# Mutations in a nanobody modelled against a Weeksellaceae DUF3574 protein

The starting design was a nanobody (VHH) with no reliably predicted position on its target, a DUF3574 domain-containing protein from Weeksellaceae. All structures and effects on binding described here were computed, not measured, with each outcome reflecting how a modelled interface was rated.

Target sequence: MKKLLTLLVLFLGLGMANAQNEKFNTFYIYNFINTSDAKTAVFTPIVTIQVENADNSEVRHEIHNQFTAYLKDYVKKKMGIDGVATFGRGEVWLRSVELDREEELAYTAKYQKDKKILFTGSDFDFKFVNPKK

Starting nanobody: EVQLVESGGGVVQPGGSLRLSCAASGFTLSNYRTYWYRQAAGIERELIASISSRDYIYYVDSVKGRFTISRDNSENTMYLQMNSLRAEDTGLYYCAARIVHGSSNDMYWGQGTLVTVSS

A model of the two together, with the target as the first chain:
Amino acid sequence: MKKLLTLLVLFLGLGMANAQNEKFNTFYIYNFINTSDAKTAVFTPIVTIQVENADNSEVRHEIHNQFTAYLKDYVKKKMGIDGVATFGRGEVWLRSVELDREEELAYTAKYQKDKKILFTGSDFDFKFVNPKK
Amino acid sequence: EVQLVESGGGVVQPGGSLRLSCAASGFTLSNYRTYWYRQAAGIERELIASISSRDYIYYVDSVKGRFTISRDNSENTMYLQMNSLRAEDTGLYYCAARIVHGSSNDMYWGQGTLVTVSS
């Protein structure tokens, strides 16, 4: 099926054209940070970020870096916690991020029962600064 | 090299069934969260089912009870059994995996397989 993609585009018409040219301007991300003693995890909410070319790898990498740095600073200054951040979980599809976060919370609650789960407060106010222009 | 290839799409009548396959190469499918998405013409791609590396299964409400996600680890293949198909199930069906590479946590996508439900 050397022309499977061409066949798919012809069959769906406008739908396939839109999928191939889909523009992503919204990125969704959460993270969590474990305390250094591994007895506590602090979870963020899912944060919505408006940014041009949200599916671009450099844009995604920069969002993750800033978000992780913000989370580490937040928990240290606001909660008195030193911890190890995991890599952030972000995507251009909200439901993918929602499911990831719900699973991580459920896994922690079920299989790491001695770990205390905390959440960042309403003052968690991450703002992405796009270094490109 | 990470690749995902969907197959099993086709034309069926309302009430019919199809089984989609997602063959993975370059990674072990069961080590990562994997997903089925669909996209109908003119609308945003929608997550319809997923299975995690920890065997948590999700379905969107519109397919619950009609669709079944499964995985065959010996074939490194994920499936979507679609029963009681409706016209609104028509669309391009994608499989996807969330794979961690060093400091990145990215989605990888197949090219899609077309499902048409028409009377």

Residues are numbered sequentially along each chain, not by an antibody scheme.

1. The first variant changed the nanobody's serine 52 to isoleucine and arginine 54 to leucine in CDR2, and arginine 98 to tyrosine in CDR3. The original residues had no assignable contacts. The combination scored below the starting design. Its placement was also uncertain, so no contact could explain the result.

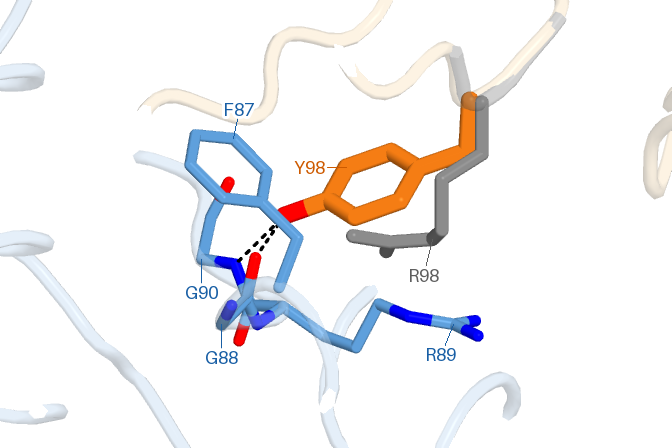
Arginine 98 to tyrosine, with the old binder laid onto the new pose, the old side chain gray, the new one orange, and target Phe87, Gly88, Arg89 and Gly90 blue. These views use one predicted model apiece and draw its polar contacts as dashes; a bond that most other predictions lack is treated as absent in the text.

2. Again without known contacts, tyrosine 35 was changed to histidine in CDR1, tyrosine 58 to arginine in CDR2, and glycine 102 to alanine in CDR3. This set was computed to be unfavorable relative to the start. The nanobody still lacked a dependable pose, leaving the cause open.

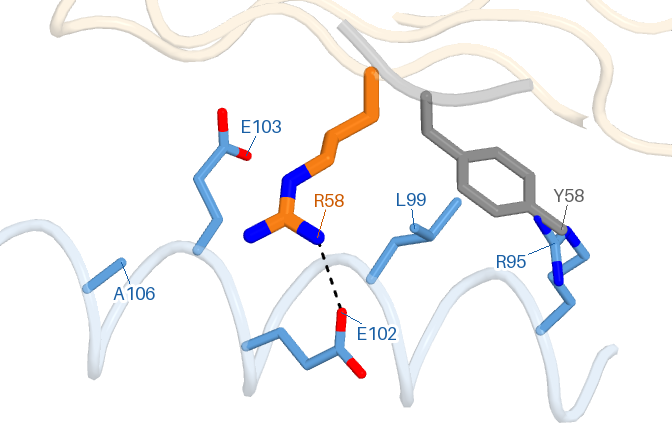
Tyrosine 58 to arginine, with target Arg95, Leu99 and Glu103.

3. Arginine 98, its partners still undefined, was mutated alone to lysine. The variant scored above the start and became the running best. A credible pose emerged, in which Lys98 packed against target Glu91, formed a salt bridge with it, and hydrogen-bonded to the backbone of target Gly90. Since both side chains are positive, lysine's smaller tip probably fitted this loop better.

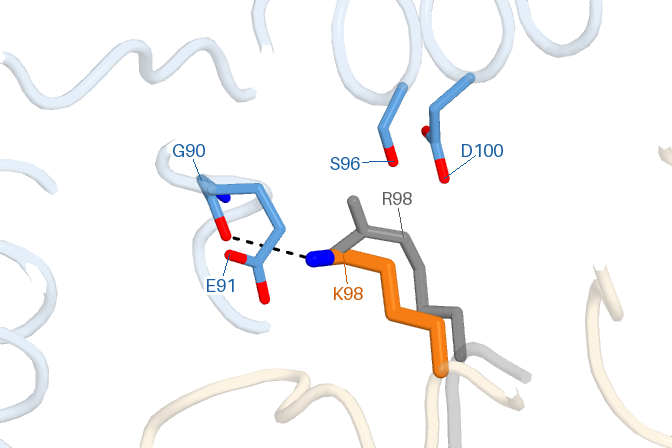
Arginine 98 to lysine, with target Gly90, Glu91, Ser96 and Asp100.

4. Serine 52, which hydrogen-bonded to Glu103 on a target helix, was changed to alanine. The mutation was computed to be strongly unfavorable, and the pose became uncertain. Alanine is serine without the hydroxyl, which suggested that this hydrogen bond helped anchor CDR2.

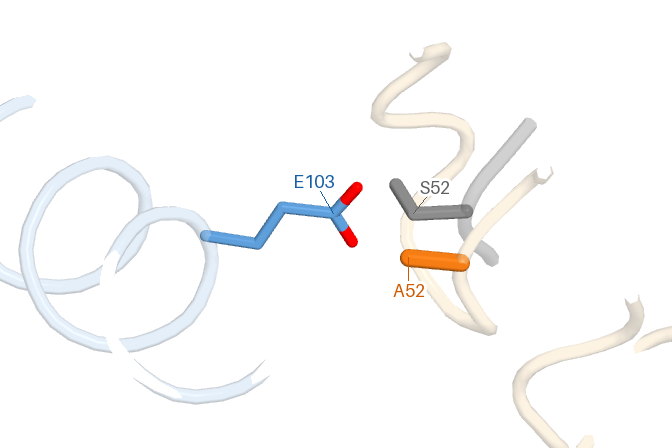
Serine 52 to alanine, with target Glu103.

5. Arginine 54 to tyrosine replaced a residue that formed a salt bridge with target Glu104 and rested against target Tyr107. The result scored below the running best and could not be placed reliably. A neutral ring presumably could not make up for the charge pair.

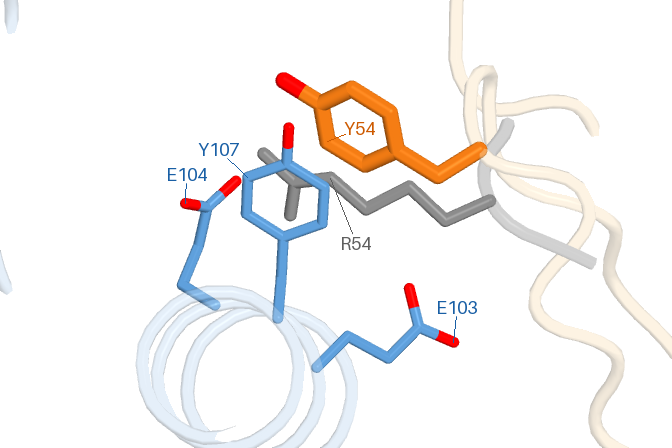
Arginine 54 to tyrosine, with target Glu103, Glu104 and Tyr107.

6. Serine 52, the hydrogen-bond partner of target Glu103, was next changed to arginine. This variant fell far below the running best, with no trustworthy pose. Although a positive charge might suit the acidic helix, arginine was probably too long for the space.

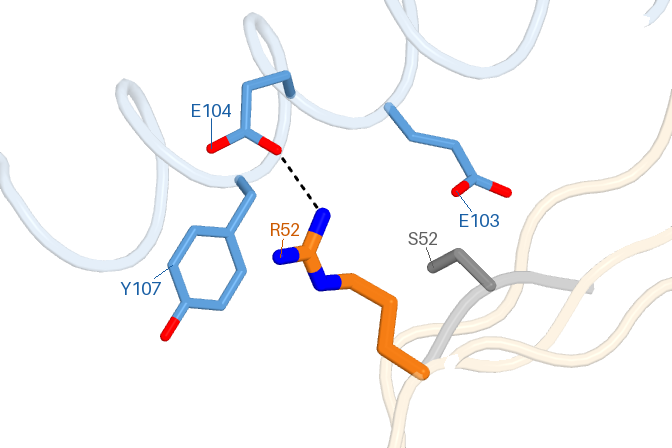
Serine 52 to arginine, with target Glu103, Glu104 and Tyr107.

7. In CDR3, serine 103, hydrogen-bonded to target Asn65, was mutated to threonine. The variant scored about level with the running best and was not kept. Thr103 only grazed target His61 and Phe87, while nanobody Ser104 and Asp106 lost hydrogen bonds to that histidine. These polar contacts apparently contributed little on balance.

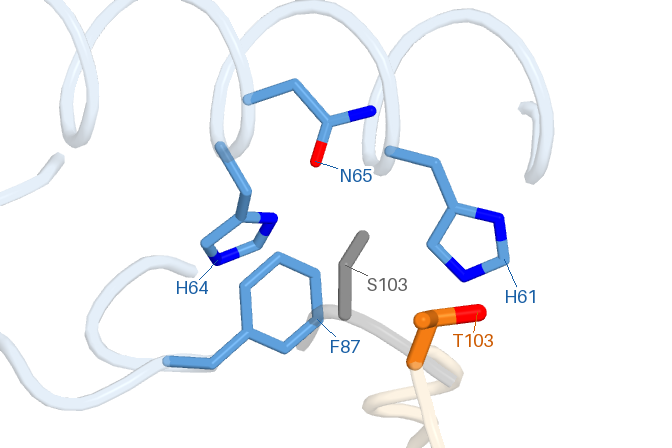
Serine 103 to threonine, with target His61, His64, Asn65 and Phe87.

8. Serine 52 to glycine again altered the residue bonded to target Glu103. It was computed to be unfavorable. Gly52 scarcely reached the glutamate, and the nanobody's CDR3 lost contacts with target His61, His64 and Asn65. The missing hydroxyl was again a likely cause, though the contacts did not explain why glycine cost less than alanine.

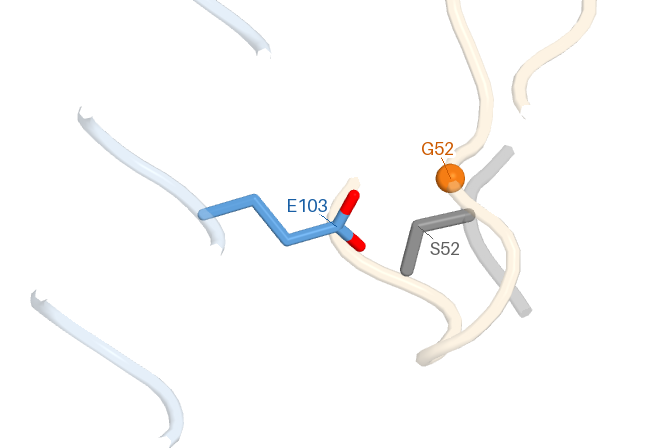
Serine 52 to glycine, with target Glu103.

9. Serine 103, still bonded to target Asn65, was changed to valine. This scored above the running best and was carried forward alongside Lys98. The backbone of Val103 hydrogen-bonded to that of target Gly88. Nanobody Ser104 gained packing against target His61 and a hydrogen bond to target His64, and nanobody Asn105 gained one to target Arg60, although Lys98 lost its bond to target Gly90. A branched, fully nonpolar side chain may have seated the loop in a way that polar threonine did not.

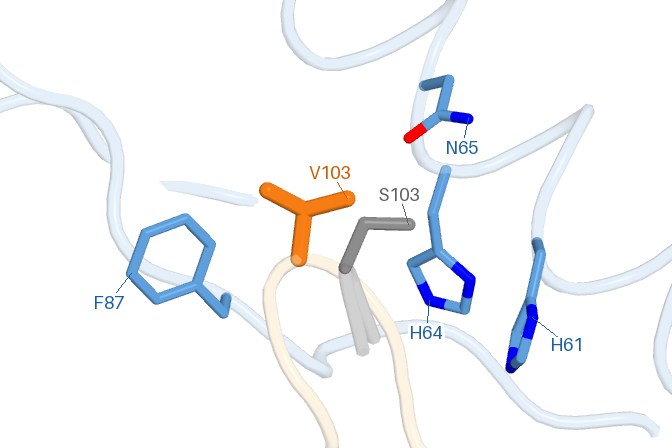
Serine 103 to valine, with target His61, His64, Asn65 and Phe87.

10. Three CDR3 mutations came together: valine 103 to glycine, serine 104 to tyrosine, and asparagine 105 to threonine. The valine had bonded to target Gly88, the serine had touched target His61 and His64, and the asparagine had bonded to target Arg60, Gly88 and Gly90. The set was computed to be roughly neutral and was not adopted. Gly103 and Thr105 preserved the backbone bonds to target Gly88 and Arg60, Tyr104 lay against both histidines, and Thr105 met target Phe87. New packing may have offset the lost side-chain hydrogen bonds.

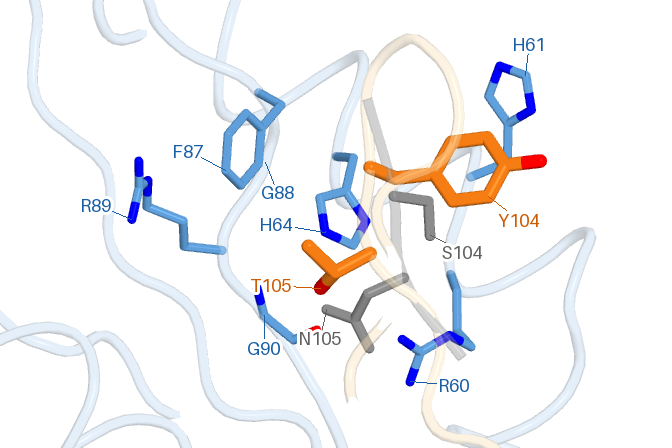
Asparagine 105 to threonine and serine 104 to tyrosine, with target Arg60, His61, His64 and Phe87.

11. This variant changed tyrosine 56 to threonine in CDR2, with asparagine 105 to threonine and aspartate 106 to tryptophan in CDR3. The tyrosine had packed against target Glu103, the asparagine had linked target Arg60, Gly88 and Gly90, and the aspartate had formed a salt bridge with that arginine. It scored far below the running best. Thr56 hydrogen-bonded to target Glu103, Thr105 touched target Phe87, and Trp106 lay against target Ser57 and Arg60, while nanobody Ser104 lost histidine contacts. Losing the salt bridge or the ring at position 56 could have been responsible.

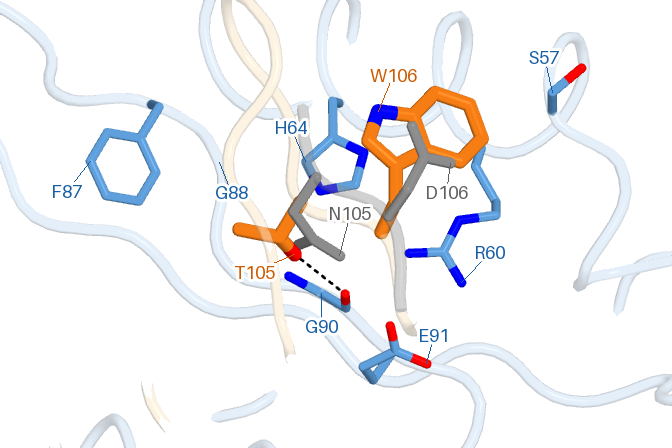
Asparagine 105 to threonine and aspartate 106 to tryptophan, with target Ser57, Arg60, Phe87 and Gly90.

12. Lysine 98 to glutamine was combined with valine 103 to proline and serine 104 to tyrosine. In the running best, the lysine paired with target Asp100, the valine with target Gly88, and the serine with target His61 and His64. The computed effect was unfavorable. In a shifted pose, Gln98 bonded to target Glu91, Pro103 touched target His61, and Tyr104 reached target Glu58, while nanobody Asn105 lost hydrogen bonds. Glutamine lacks a charge and proline a backbone NH, and either absence may have mattered.

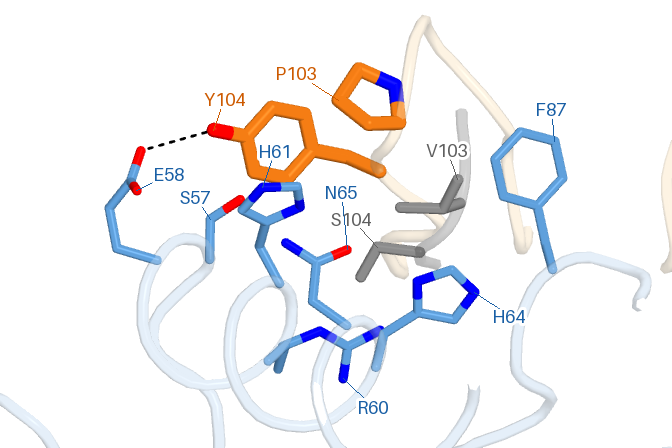
Serine 104 to tyrosine and valine 103 to proline, with target Glu58, His61 and His64.

13. Tyrosine 56, which rested on target Glu103, was mutated alone to leucine. The change was computed to be strongly unfavorable. Leu56 still touched the glutamate, but the nanobody moved, and CDR3 lost Val103's bond to target Gly88 and Ser104's contacts with target His64. A flat ring here probably helped orient the whole binder.

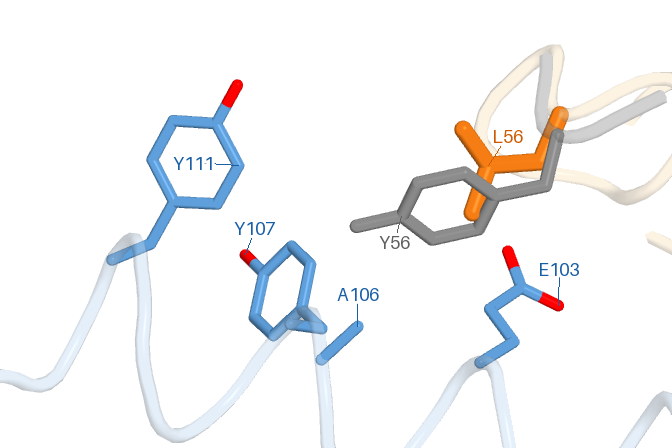
Tyrosine 56 to leucine, with target Glu103, Ala106, Tyr107 and Tyr111.

14. Tyrosine 56 to tryptophan, serine 104 to tyrosine, and asparagine 105 to serine replaced residues touching, respectively, target Glu103, the two target histidines, and target Arg60, Gly88 and Gly90. The variant scored on a par with the running best, which stayed in place. Trp56 kept the packing against the glutamate, Tyr104 added a hydrogen bond to target Asn65, and Ser105 bonded only to target Gly88. This was consistent with an aromatic preference at position 56, while gains and losses in CDR3 may have cancelled.

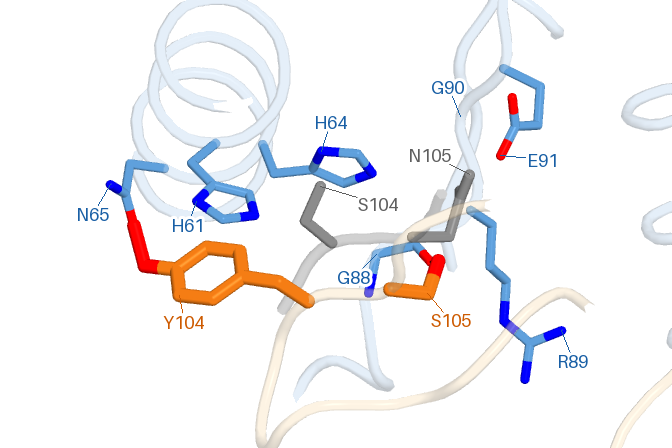
Asparagine 105 to serine and serine 104 to tyrosine, with target His61, His64, Asn65 and Gly88.

15. Serine 52 to asparagine and tyrosine 58 to tryptophan accompanied asparagine 105 to serine. The old residues had contacted, in turn, target Glu103, target Arg95 and Leu99, and target Arg60, Gly88 and Gly90. This combination scored far above the running best, and all three mutations were kept. Asn52 retained the hydrogen bond and Trp58 the packing partners, while Ser105 bonded to target Arg60 and Gly88 and nestled against the latter. Nanobody Lys98 gained bonds to the backbone of target Gly88 and Gly90, and Val103 reached target Asn65. A broader ring and a closer CDR3 fit were plausible causes, but no single mutation could be credited.

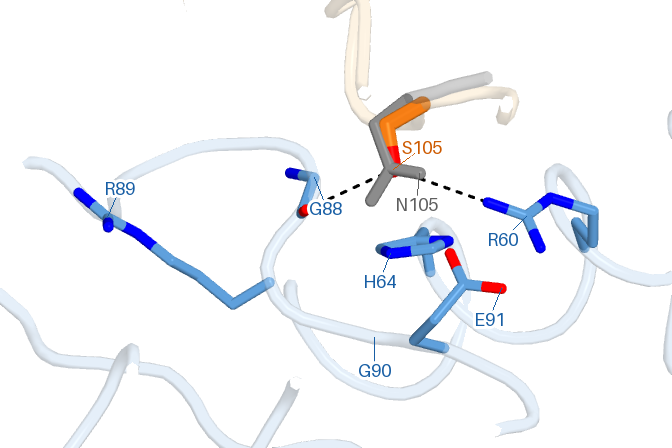
Asparagine 105 to serine, with target Arg60, Gly88 and Gly90.

16. Tryptophan 58 to tyrosine was joined by valine 103 to glycine and serine 104 to tyrosine. The tryptophan had covered target Arg95 and Leu99; the valine had touched target His64, Asn65, Phe87 and Gly88; and the serine had met both target histidines. Together they were computed to be strongly unfavorable. The new residues kept many of those partners, but Gly103 lacked valine's packing, the pose shifted, and Lys98 lost its bonds to the target backbone. Because Gly103 and Tyr104 had been tolerated in variant 10, losing Trp58 may have mattered, although the backgrounds differed.

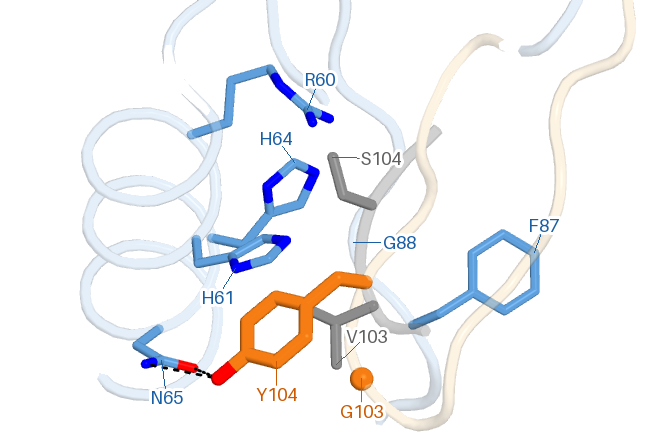
Serine 104 to tyrosine and valine 103 to glycine, with target His61, His64, Asn65, Phe87 and Gly88.

Variant 15 was the best overall. Carrying Asn52, Trp58, Lys98, Val103 and Ser105, it scored far above the start and had a confidently predicted interface.

Final nanobody: EVQLVESGGGVVQPGGSLRLSCAASGFTLSNYRTYWYRQAAGIERELIASINSRDYIWYVDSVKGRFTISRDNSENTMYLQMNSLRAEDTGLYYCAAKIVHGVSSDMYWGQGTLVTVSS

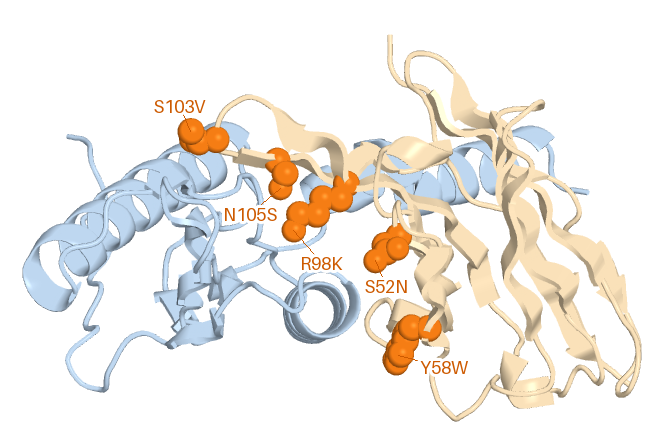
The final complex, with the target pale blue, the nanobody pale orange, and side chains that differ from the start as orange spheres.

Along the target's acidic helix, the predictions favored a compact hydrogen-bonding residue at nanobody position 52 for target Glu103, and arginine at 54 for target Glu104. They also favored aromatic rings at 56 and 58, with tryptophan at 58 in the best combination. In CDR3, they favored lysine at 98 beside target Gly90 and Glu91, and valine at 103, its backbone paired with target Gly88. Serines at 104 and 105 and aspartate at 106 engaged the target helix bearing Arg60 and His64. Positions never varied completed the modelled interface, notably nanobody Arg33 against target Asp100 and Glu103, and nanobody Tyr37, Met107 and Trp109 around target Trp93.

The predictions argued against alanine, glycine or arginine at nanobody position 52, tyrosine at 54, leucine at 56, and arginine at 98. Glutamine at 98, proline at 103 and tryptophan at 106 were also suspect, though only as members of unfavorable combinations.